# Side-chain replacements in a minibinder against putative regulatory protein EII23_01380

The starting design is a 94-residue minibinder that sits against the bacterial putative regulatory protein EII23_01380 mainly through one strand and one helix.

Target sequence: MARERVINIGFGNFVLAGRIVGMVSSASLPMKRLREDARAAGRLIDATQGRKTRSILITDSNHVILSAIQPETLSQRFAQEESS

Starting design: SPESQLTPAEKAEVARRVLAALRRGRDSSFRLEVGGLDITFEIQWSRGMPWLFIFQNVPPEEETDILDERYYQIVAVAIAVLMRFRRELREAAQ

Computed backbone of the complex, before any changes:
């Protein structure tokens, strides 16, 4: 069974680590096309609380999740489970 | 617009590099200059499945719609390769 590690992506939002297949930096390029396509398809999840999007997570179901947490920070969280 | 598109050769290079890195079967990282962008692809393995992290090494001086579209295409190619690879891994494990 895929493991049910949850990763904090900001503002009290969590994702199942096993559902994420990729992460993309969005600090300098807003990824307008990616967001527009996902929104039109009903597959966009905005977890930024209105703050600047820093990271974009891509799920195994083609959902796109926006986070205000820096990609380096999220990368570290995905590489290791939360400590107690 | 045609200028916002990656060329077939650029797309093929992204696909080739991502696939080669995935086939190593271990954590790896590589840097690629493509489409006027300087990108790092980082692959990490967890519980037998690879994850892909994509980020810019140097932010582009300009934040144009052209570069935004090219970055989208780089990401799209890379993720498509990853998803196919992950599917093949799951099928092989059955």
């Amino acid at each position: 069974m895929a493991r049910e590690r949850v990763i904090n992506i900001g503002f009290g939002n969590f994702v199942l680590a096993g559902r994420i297949v990729g992460m993309v930096s969005s600090a300098s390029l807003p990824m307008k096309r990616l967001r527009e396509d996902a929104r039109a398809a009903g597959r966009l999840i905005d977890a930024t609380q209105g703050r600047k999007t820093r990271s974009i997570l891509i799920t195994d179901s083609n959902h796109v999740i926006l986070s205000a947490i820096q990609p380096e920070t999220l990368s570290q969280r995905f590489a290791q489970e939360e400590s107690s | 617009s045609p200028e916002s598109q990656l060329t077939p050769a650029e797309k093929a290079e992204v696909a080739r590099r991502v696939l080669a890195a995935l086939r190593r079967g271990r954590d790896s990282s590589f840097r690629l200059e493509v489409g006027g962008l300087d990108i790092t692809f980082e692959i990490q393995w967890s519980r037998g499945m690879p994850w892909l992290f994509i980020f810019q090494n140097v932010p582009p001086e300009e934040e144009t719609d052209i570069l935004d579209e090219r970055y989208y295409q780089i990401v799209a190619v890379a993720i498509a390769v990853l998803m196919r690879f992950r599917r093949e891994l799951r099928e092989a494990a059955q």

The binder's third strand pairs with a target strand through backbone hydrogen bonds from L52 and I54 to target V21, M23 and S25. Its second helix covers nonpolar target residues, including V21, V24, M31 and I58, and places acidic side chains near target K32 and R33. All structures and binding effects described here are computed predictions, not measurements.

Each candidate carries one replacement in the binder and is compared with the incumbent, the best design so far.

## 1. D68R

With D68R, the modelled interaction gets much weaker. In the second helix, D68 hydrogen-bonds to the backbone of target M31 and K32, where a target helix begins. The candidate has no reliable placement, probably because arginine cannot accept these bonds and brings positive charge toward target K32.

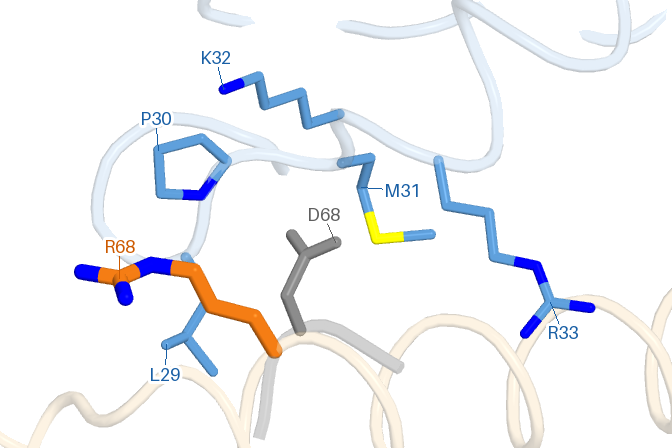
D68R beside target P30, M31 and K32, with the old side chain in gray, the new one in orange and target residues in blue. Here and below, any dashes link polar atoms that lie close in one sampled model; the description keeps to bonds found in a majority of the models.

## 2. Y72R

Y72R ranks far lower than the incumbent. The helical tyrosine lies against target R33 and L34 and hydrogen-bonds to D37. With arginine, the binder's position is uncertain, and repulsion from target K32 and R33 is a plausible cause.

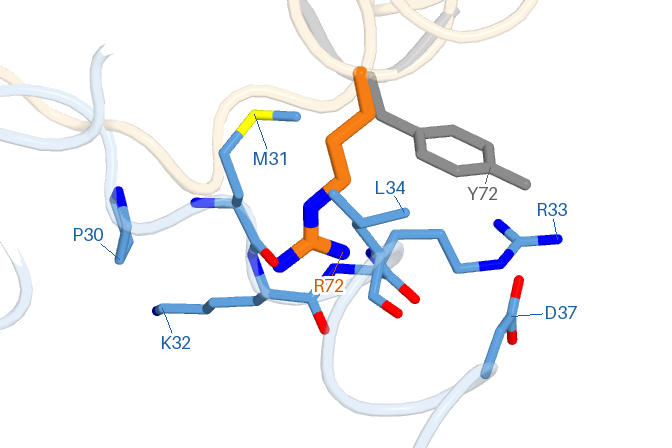
Y72R overlaid on the incumbent's pose, near target K32, R33, L34 and D37.

## 3. Y71F

Y71F sharply reduces predicted binding. From the second helix, Y71 rests on target V24, L29 and M31 and hydrogen-bonds to the S25 backbone. Phenylalanine lacks only the hydroxyl, yet no dependable complex emerges, which suggests that this bond helps anchor the helix.

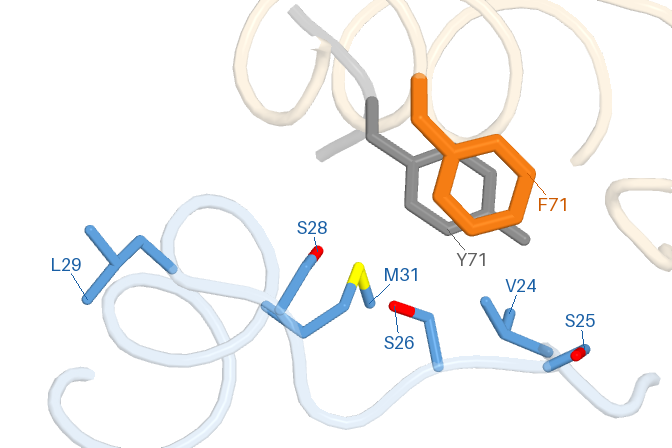
Y71F among target V24, S25, L29 and M31.

## 4. L82K

The L82K candidate ranks much lower. Late in the second helix, L82 contacts target V21. Lysine leaves the binding geometry unresolved, perhaps because a charge is costly to bury against valine.

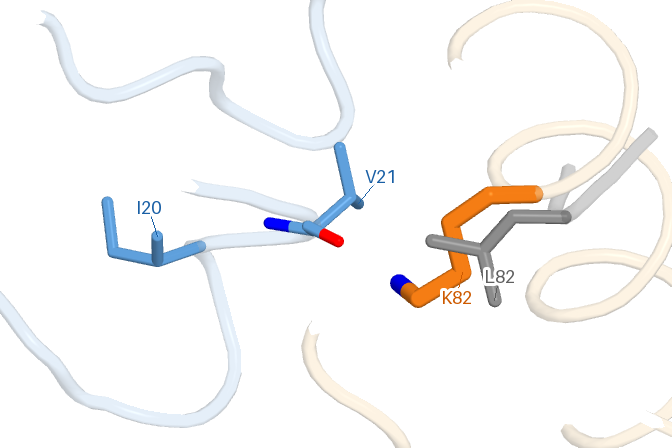
L82K next to target I20 and V21.

## 5. R86N

Predicted binding is greatly reduced by R86N. One helical turn beyond binder L82, R86 also touches target V21, presumably through its long hydrocarbon stem. Asparagine may be too short and polar to do the same, although there is no trustworthy structure to confirm this.

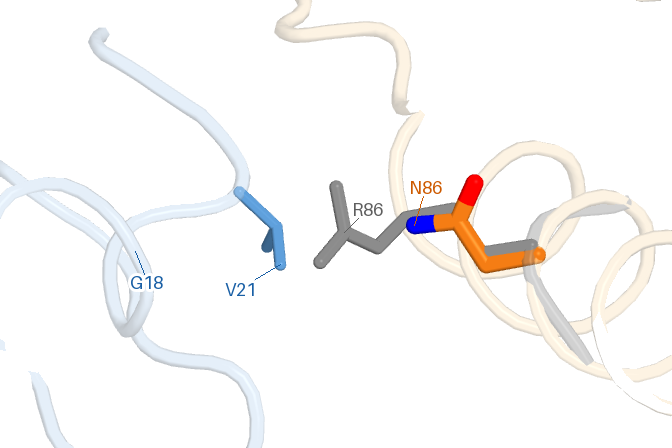
R86N superimposed on the incumbent's pose, with target G18 and V21.

## 6. L67K

L67K leaves predicted binding essentially unchanged and is not carried forward. Both side chains at this helix position touch target L29, so lysine's methylene groups appear to stand in for leucine. Elsewhere, binder Q56 and Y71 gain hydrogen bonds to target S25, while Y72 trades its bond to target D37 for contact with M31.

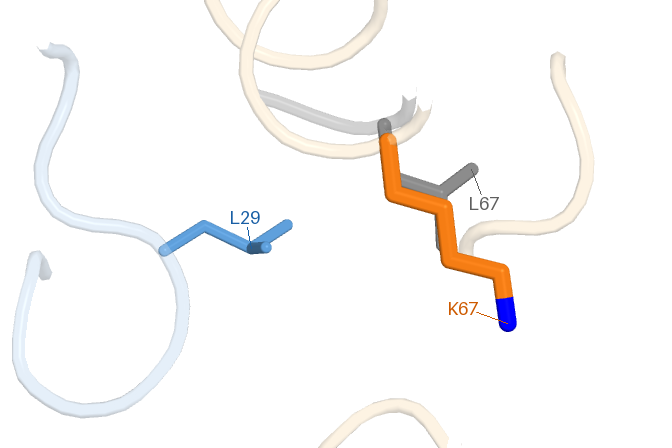
L67K beside target L29.

## 7. R47G

R47G makes the modelled interaction far weaker. The loop residue R47 sits near target R5, so removing its charge might seem helpful, but the candidate cannot be placed reliably. The contacts do not explain the loss, though glycine may make the loop too flexible.

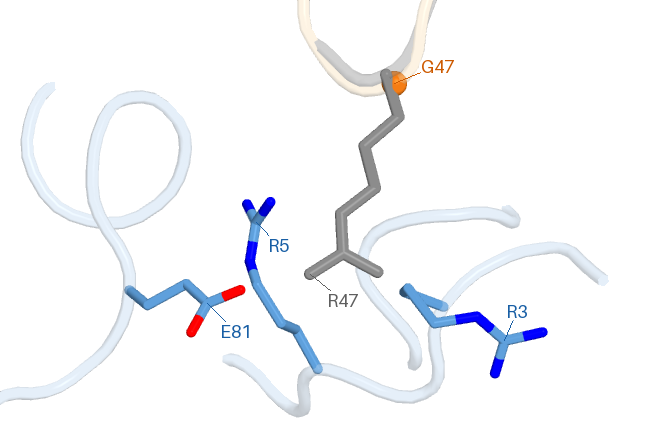
R47G laid over the incumbent's pose, near target R3, R5 and E81.

## 8. D65W

D65W ranks far below the incumbent, still the starting design. Early in the second helix, D65 forms a salt bridge with target K32. Tryptophan removes the charge and adds bulk, and either could account for the lack of a well-defined complex.

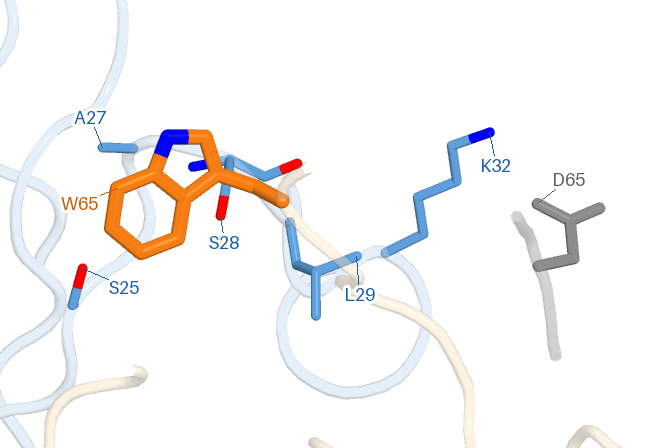
D65W overlaid on the incumbent's pose, with target S28, L29 and K32.

## 9. I79F

I79F greatly improves predicted binding, and this candidate becomes the incumbent. Isoleucine at this helix position reaches only target I58, whereas phenylalanine also covers V21, G22 and V24. The larger ring probably fills the space over G22, which has no side chain. Binder F53 also gains contact with G22, and Y72 meets target M31 while losing its bond to D37.

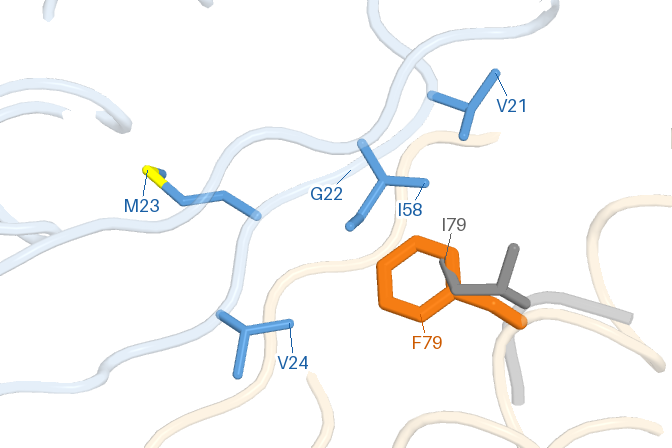
I79F with target V21, G22, V24 and I58.

## 10. Q56N

Q56N ranks about level with the incumbent and is not retained. In the third strand, Q56 hydrogen-bonds to target S28 and touches L29. The shorter asparagine instead makes a backbone hydrogen bond with target S25. Gains elsewhere, including binder F55 against target E72, may offset what is lost.

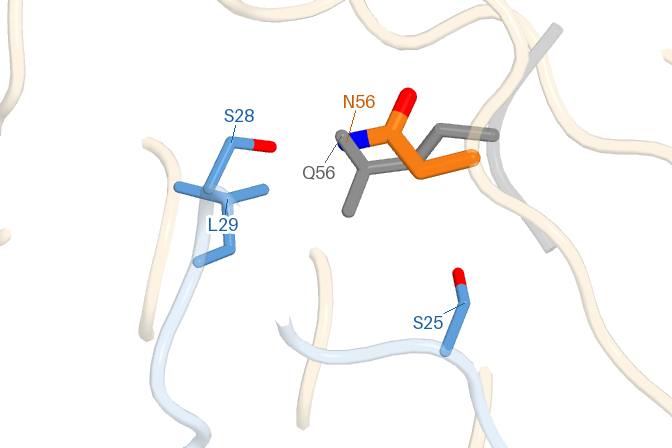
Q56N near target S25, S28 and L29.

## 11. Y71I

The modelled interaction gets much weaker with Y71I, and no clear binding arrangement results. Isoleucine has neither the ring that lies on target V24, L29 and M31 nor the hydroxyl that reaches the S25 backbone. Together with Y71F, this implies that nonpolar bulk alone is insufficient here.

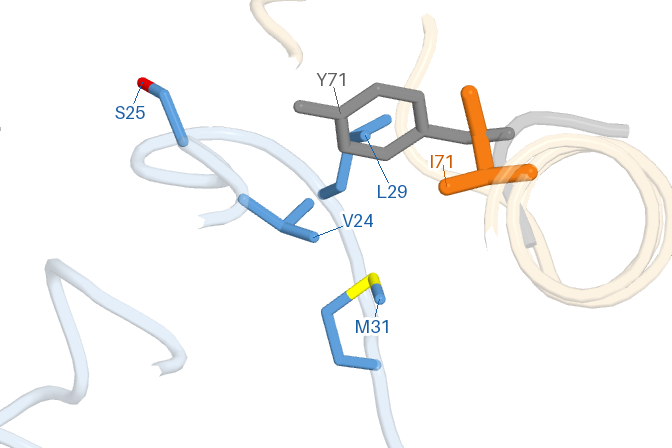
Y71I among target V24, S25, L29 and M31.

## 12. Q56K

Q56K reduces predicted binding. Lysine keeps the contacts with target S28 and L29 and adds a backbone hydrogen bond with S25. However, binder P60 and L67 lose touch with target L29, and F53 with target G22. Since the small, neutral asparagine is tolerated, lysine's length or charge may disturb its neighbours.

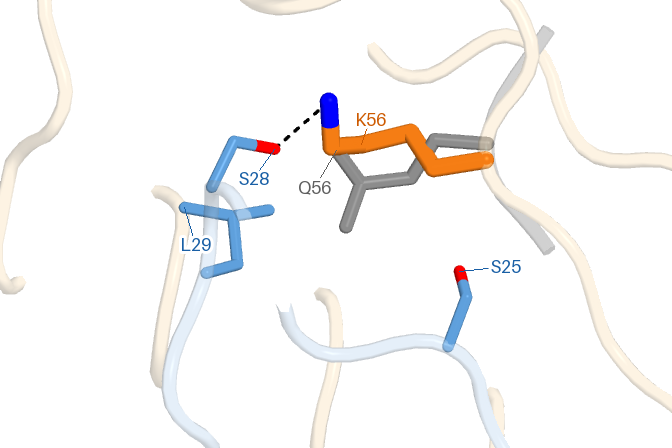
Q56K beside target S25, S28 and L29.

## 13. E69Y

E69Y produces a candidate that ranks far lower. The helical glutamate forms a salt bridge with target R33, which neutral tyrosine cannot maintain. The binder's placement becomes doubtful, consistent with a need for negative charge along this basic patch.

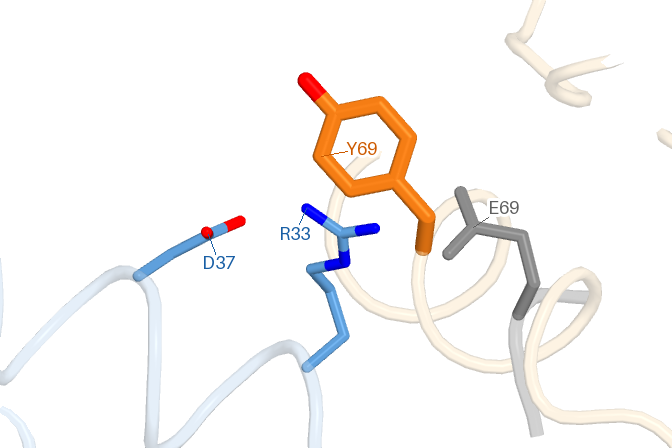
E69Y with target R33 and D37.

## 14. Y72E

With Y72E, the modelled interaction gets stronger, and the replacement joins I79F in the incumbent. Glutamate preserves tyrosine's contacts with target M31, R33 and L34 and adds hydrogen bonds to the backbone of K32, R33 and L34. The first turn of a helix exposes backbone NH groups that suit a carboxylate, which may explain why glutamate helps where arginine does harm. Nearby packing also shifts, with binder D68 gaining contact with target L29 as L67 loses it.

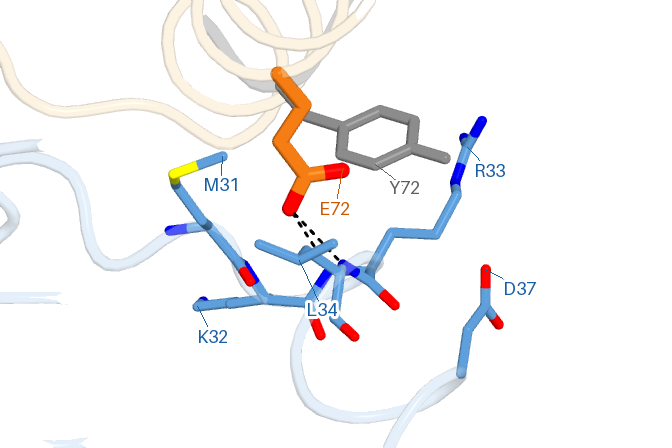
Y72E alongside target M31, K32, R33 and L34.

## 15. E63L

Predicted binding is strongly reduced by E63L. The loop glutamate rests against target S28, and the leucine candidate yields no credible complex. That contact alone does not explain so large an effect, particularly as the Q56N candidate loses it with no net penalty.

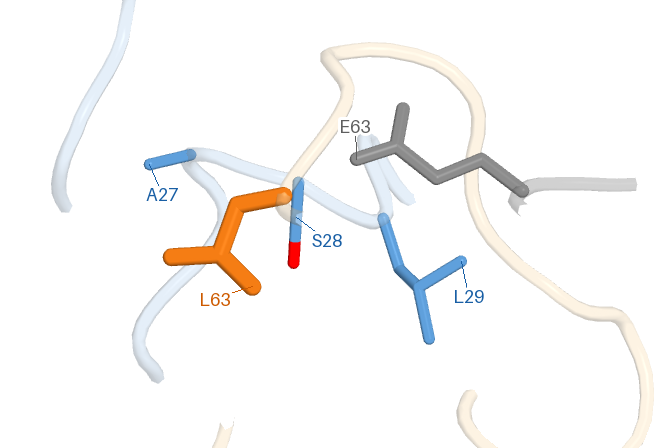
E63L superimposed on the incumbent's pose, near target A27, S28 and L29.

## 16. R47K

After R47K, predicted binding is about the same, so the incumbent keeps arginine. Where arginine lies close to the like charge of target R5, lysine hydrogen-bonds to the backbone of target R3. Set against R47G, this suggests that either long, basic side chain can support the loop.

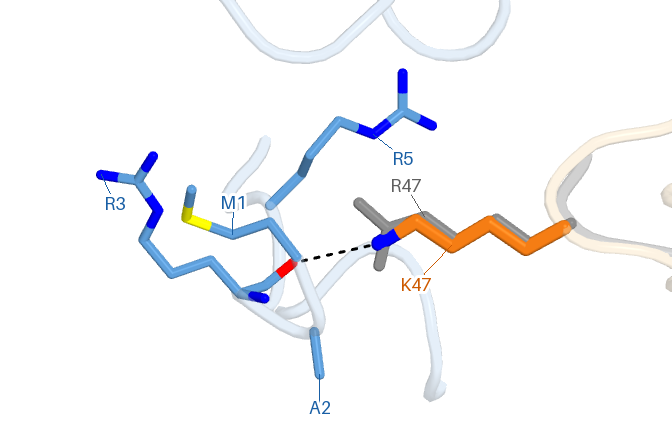
R47K next to target R3 and R5.

## 17. Y71F

Y71F, now in the presence of F79 and E72, again ranks far lower. The incumbent's tyrosine hydrogen-bonds to target S25, including its backbone, and touches L29 and M31. Without the hydroxyl the complex is once more poorly defined, so the gains elsewhere apparently cannot compensate.

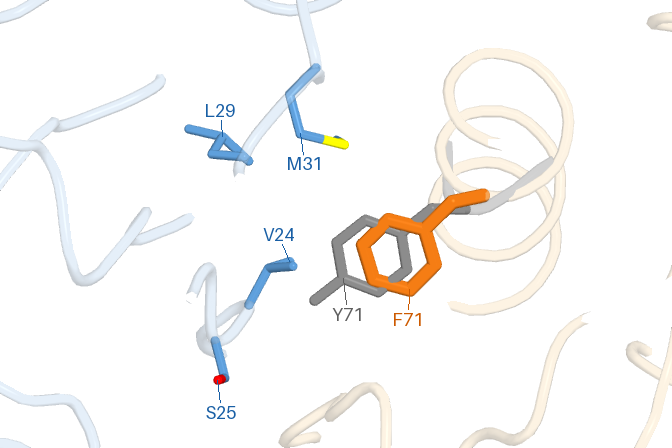
Y71F with target V24, S25, L29 and M31.

## 18. F79E

F79E weakens the modelled interaction severely. It puts a carboxylate where the ring covers target V21, G22, V24 and I58, and no convincing bound arrangement remains. Lost packing and the cost of burying a charge on this nonpolar patch are likely reasons.

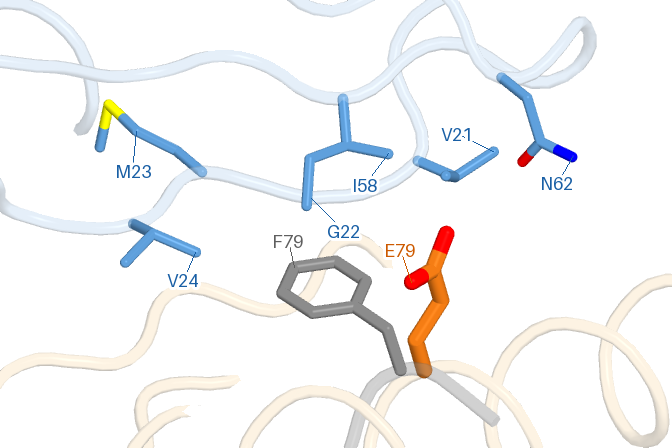
F79E among target V21, G22, V24 and I58.

## 19. W51K

W51K ranks far higher and is carried into the incumbent. In the third strand, tryptophan contacts target A17, V21 and F78 and hydrogen-bonds to the I20 backbone. Lysine still touches V21 and F78 and bonds to the backbones of both A17 and I20, as suits an amino group near carbonyl oxygens. Binder E42 and Q44 also gain hydrogen bonds to target S75, possibly because the slimmer side chain lets the second strand approach. These gains appear to outweigh the loss of some bonding to target S25 and of binder I54's contact with V24.

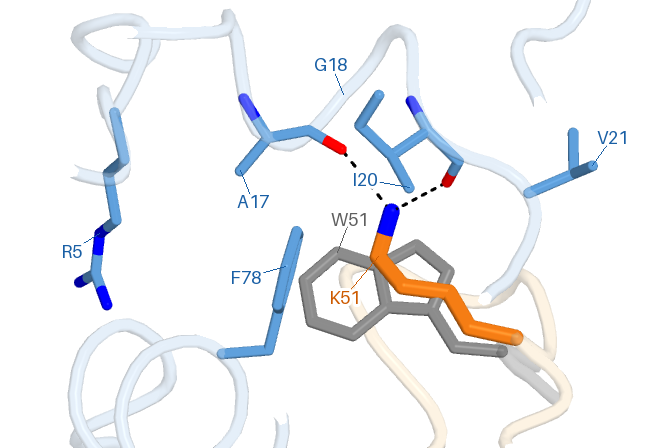
W51K near target A17, I20, V21 and F78.

## What the predictions favor

The best design overall combines W51K, Y72E and I79F. It ranks far higher than the start, and its interface is predicted with confidence.

Final design: SPESQLTPAEKAEVARRVLAALRRGRDSSFRLEVGGLDITFEIQWSRGMPKLFIFQNVPPEEETDILDERYEQIVAVAFAVLMRFRRELREAAQ

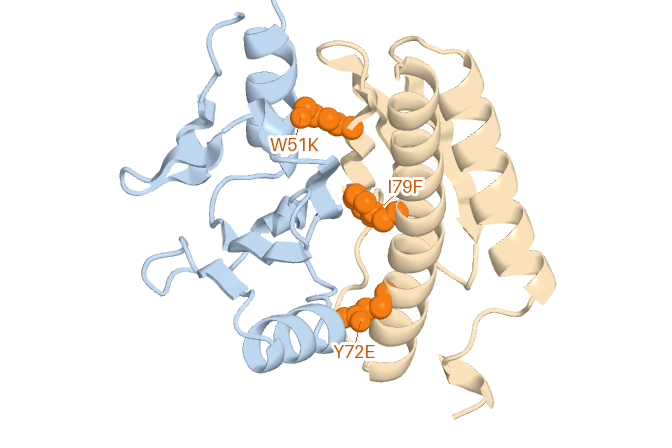
The final complex, with the target in pale blue, the binder in pale orange and the side chains from W51K, Y72E and I79F as orange spheres.

The predictions favor a binder that pairs with the target strand through the backbones of L52 and I54. Beside this pairing, lysine is preferred to tryptophan at position 51, where it reaches the target backbone, and either glutamine or asparagine is preferred to lysine at 56.

Along the binder's helix, they favor phenylalanine at 79 over the target's nonpolar patch, with L82 and R86 covering target V21. Position 71 calls for tyrosine, whose hydroxyl reaches target S25. Around target M31 to L34, acidic side chains are favored: D68 and E72 bond to the backbone, and D65 pairs with target K32. E69, which pairs with target R33 in the starting design, is also worth keeping.

The changes predicted to be most harmful are arginine at 68 or 72, aromatic residues at 65 or 69, loss of the hydroxyl at 71, charge at 79 or 82, asparagine at 86, and glycine at 47 or leucine at 63 in the loops. Lysine at 47 or 67 is tolerated but brings no predicted gain.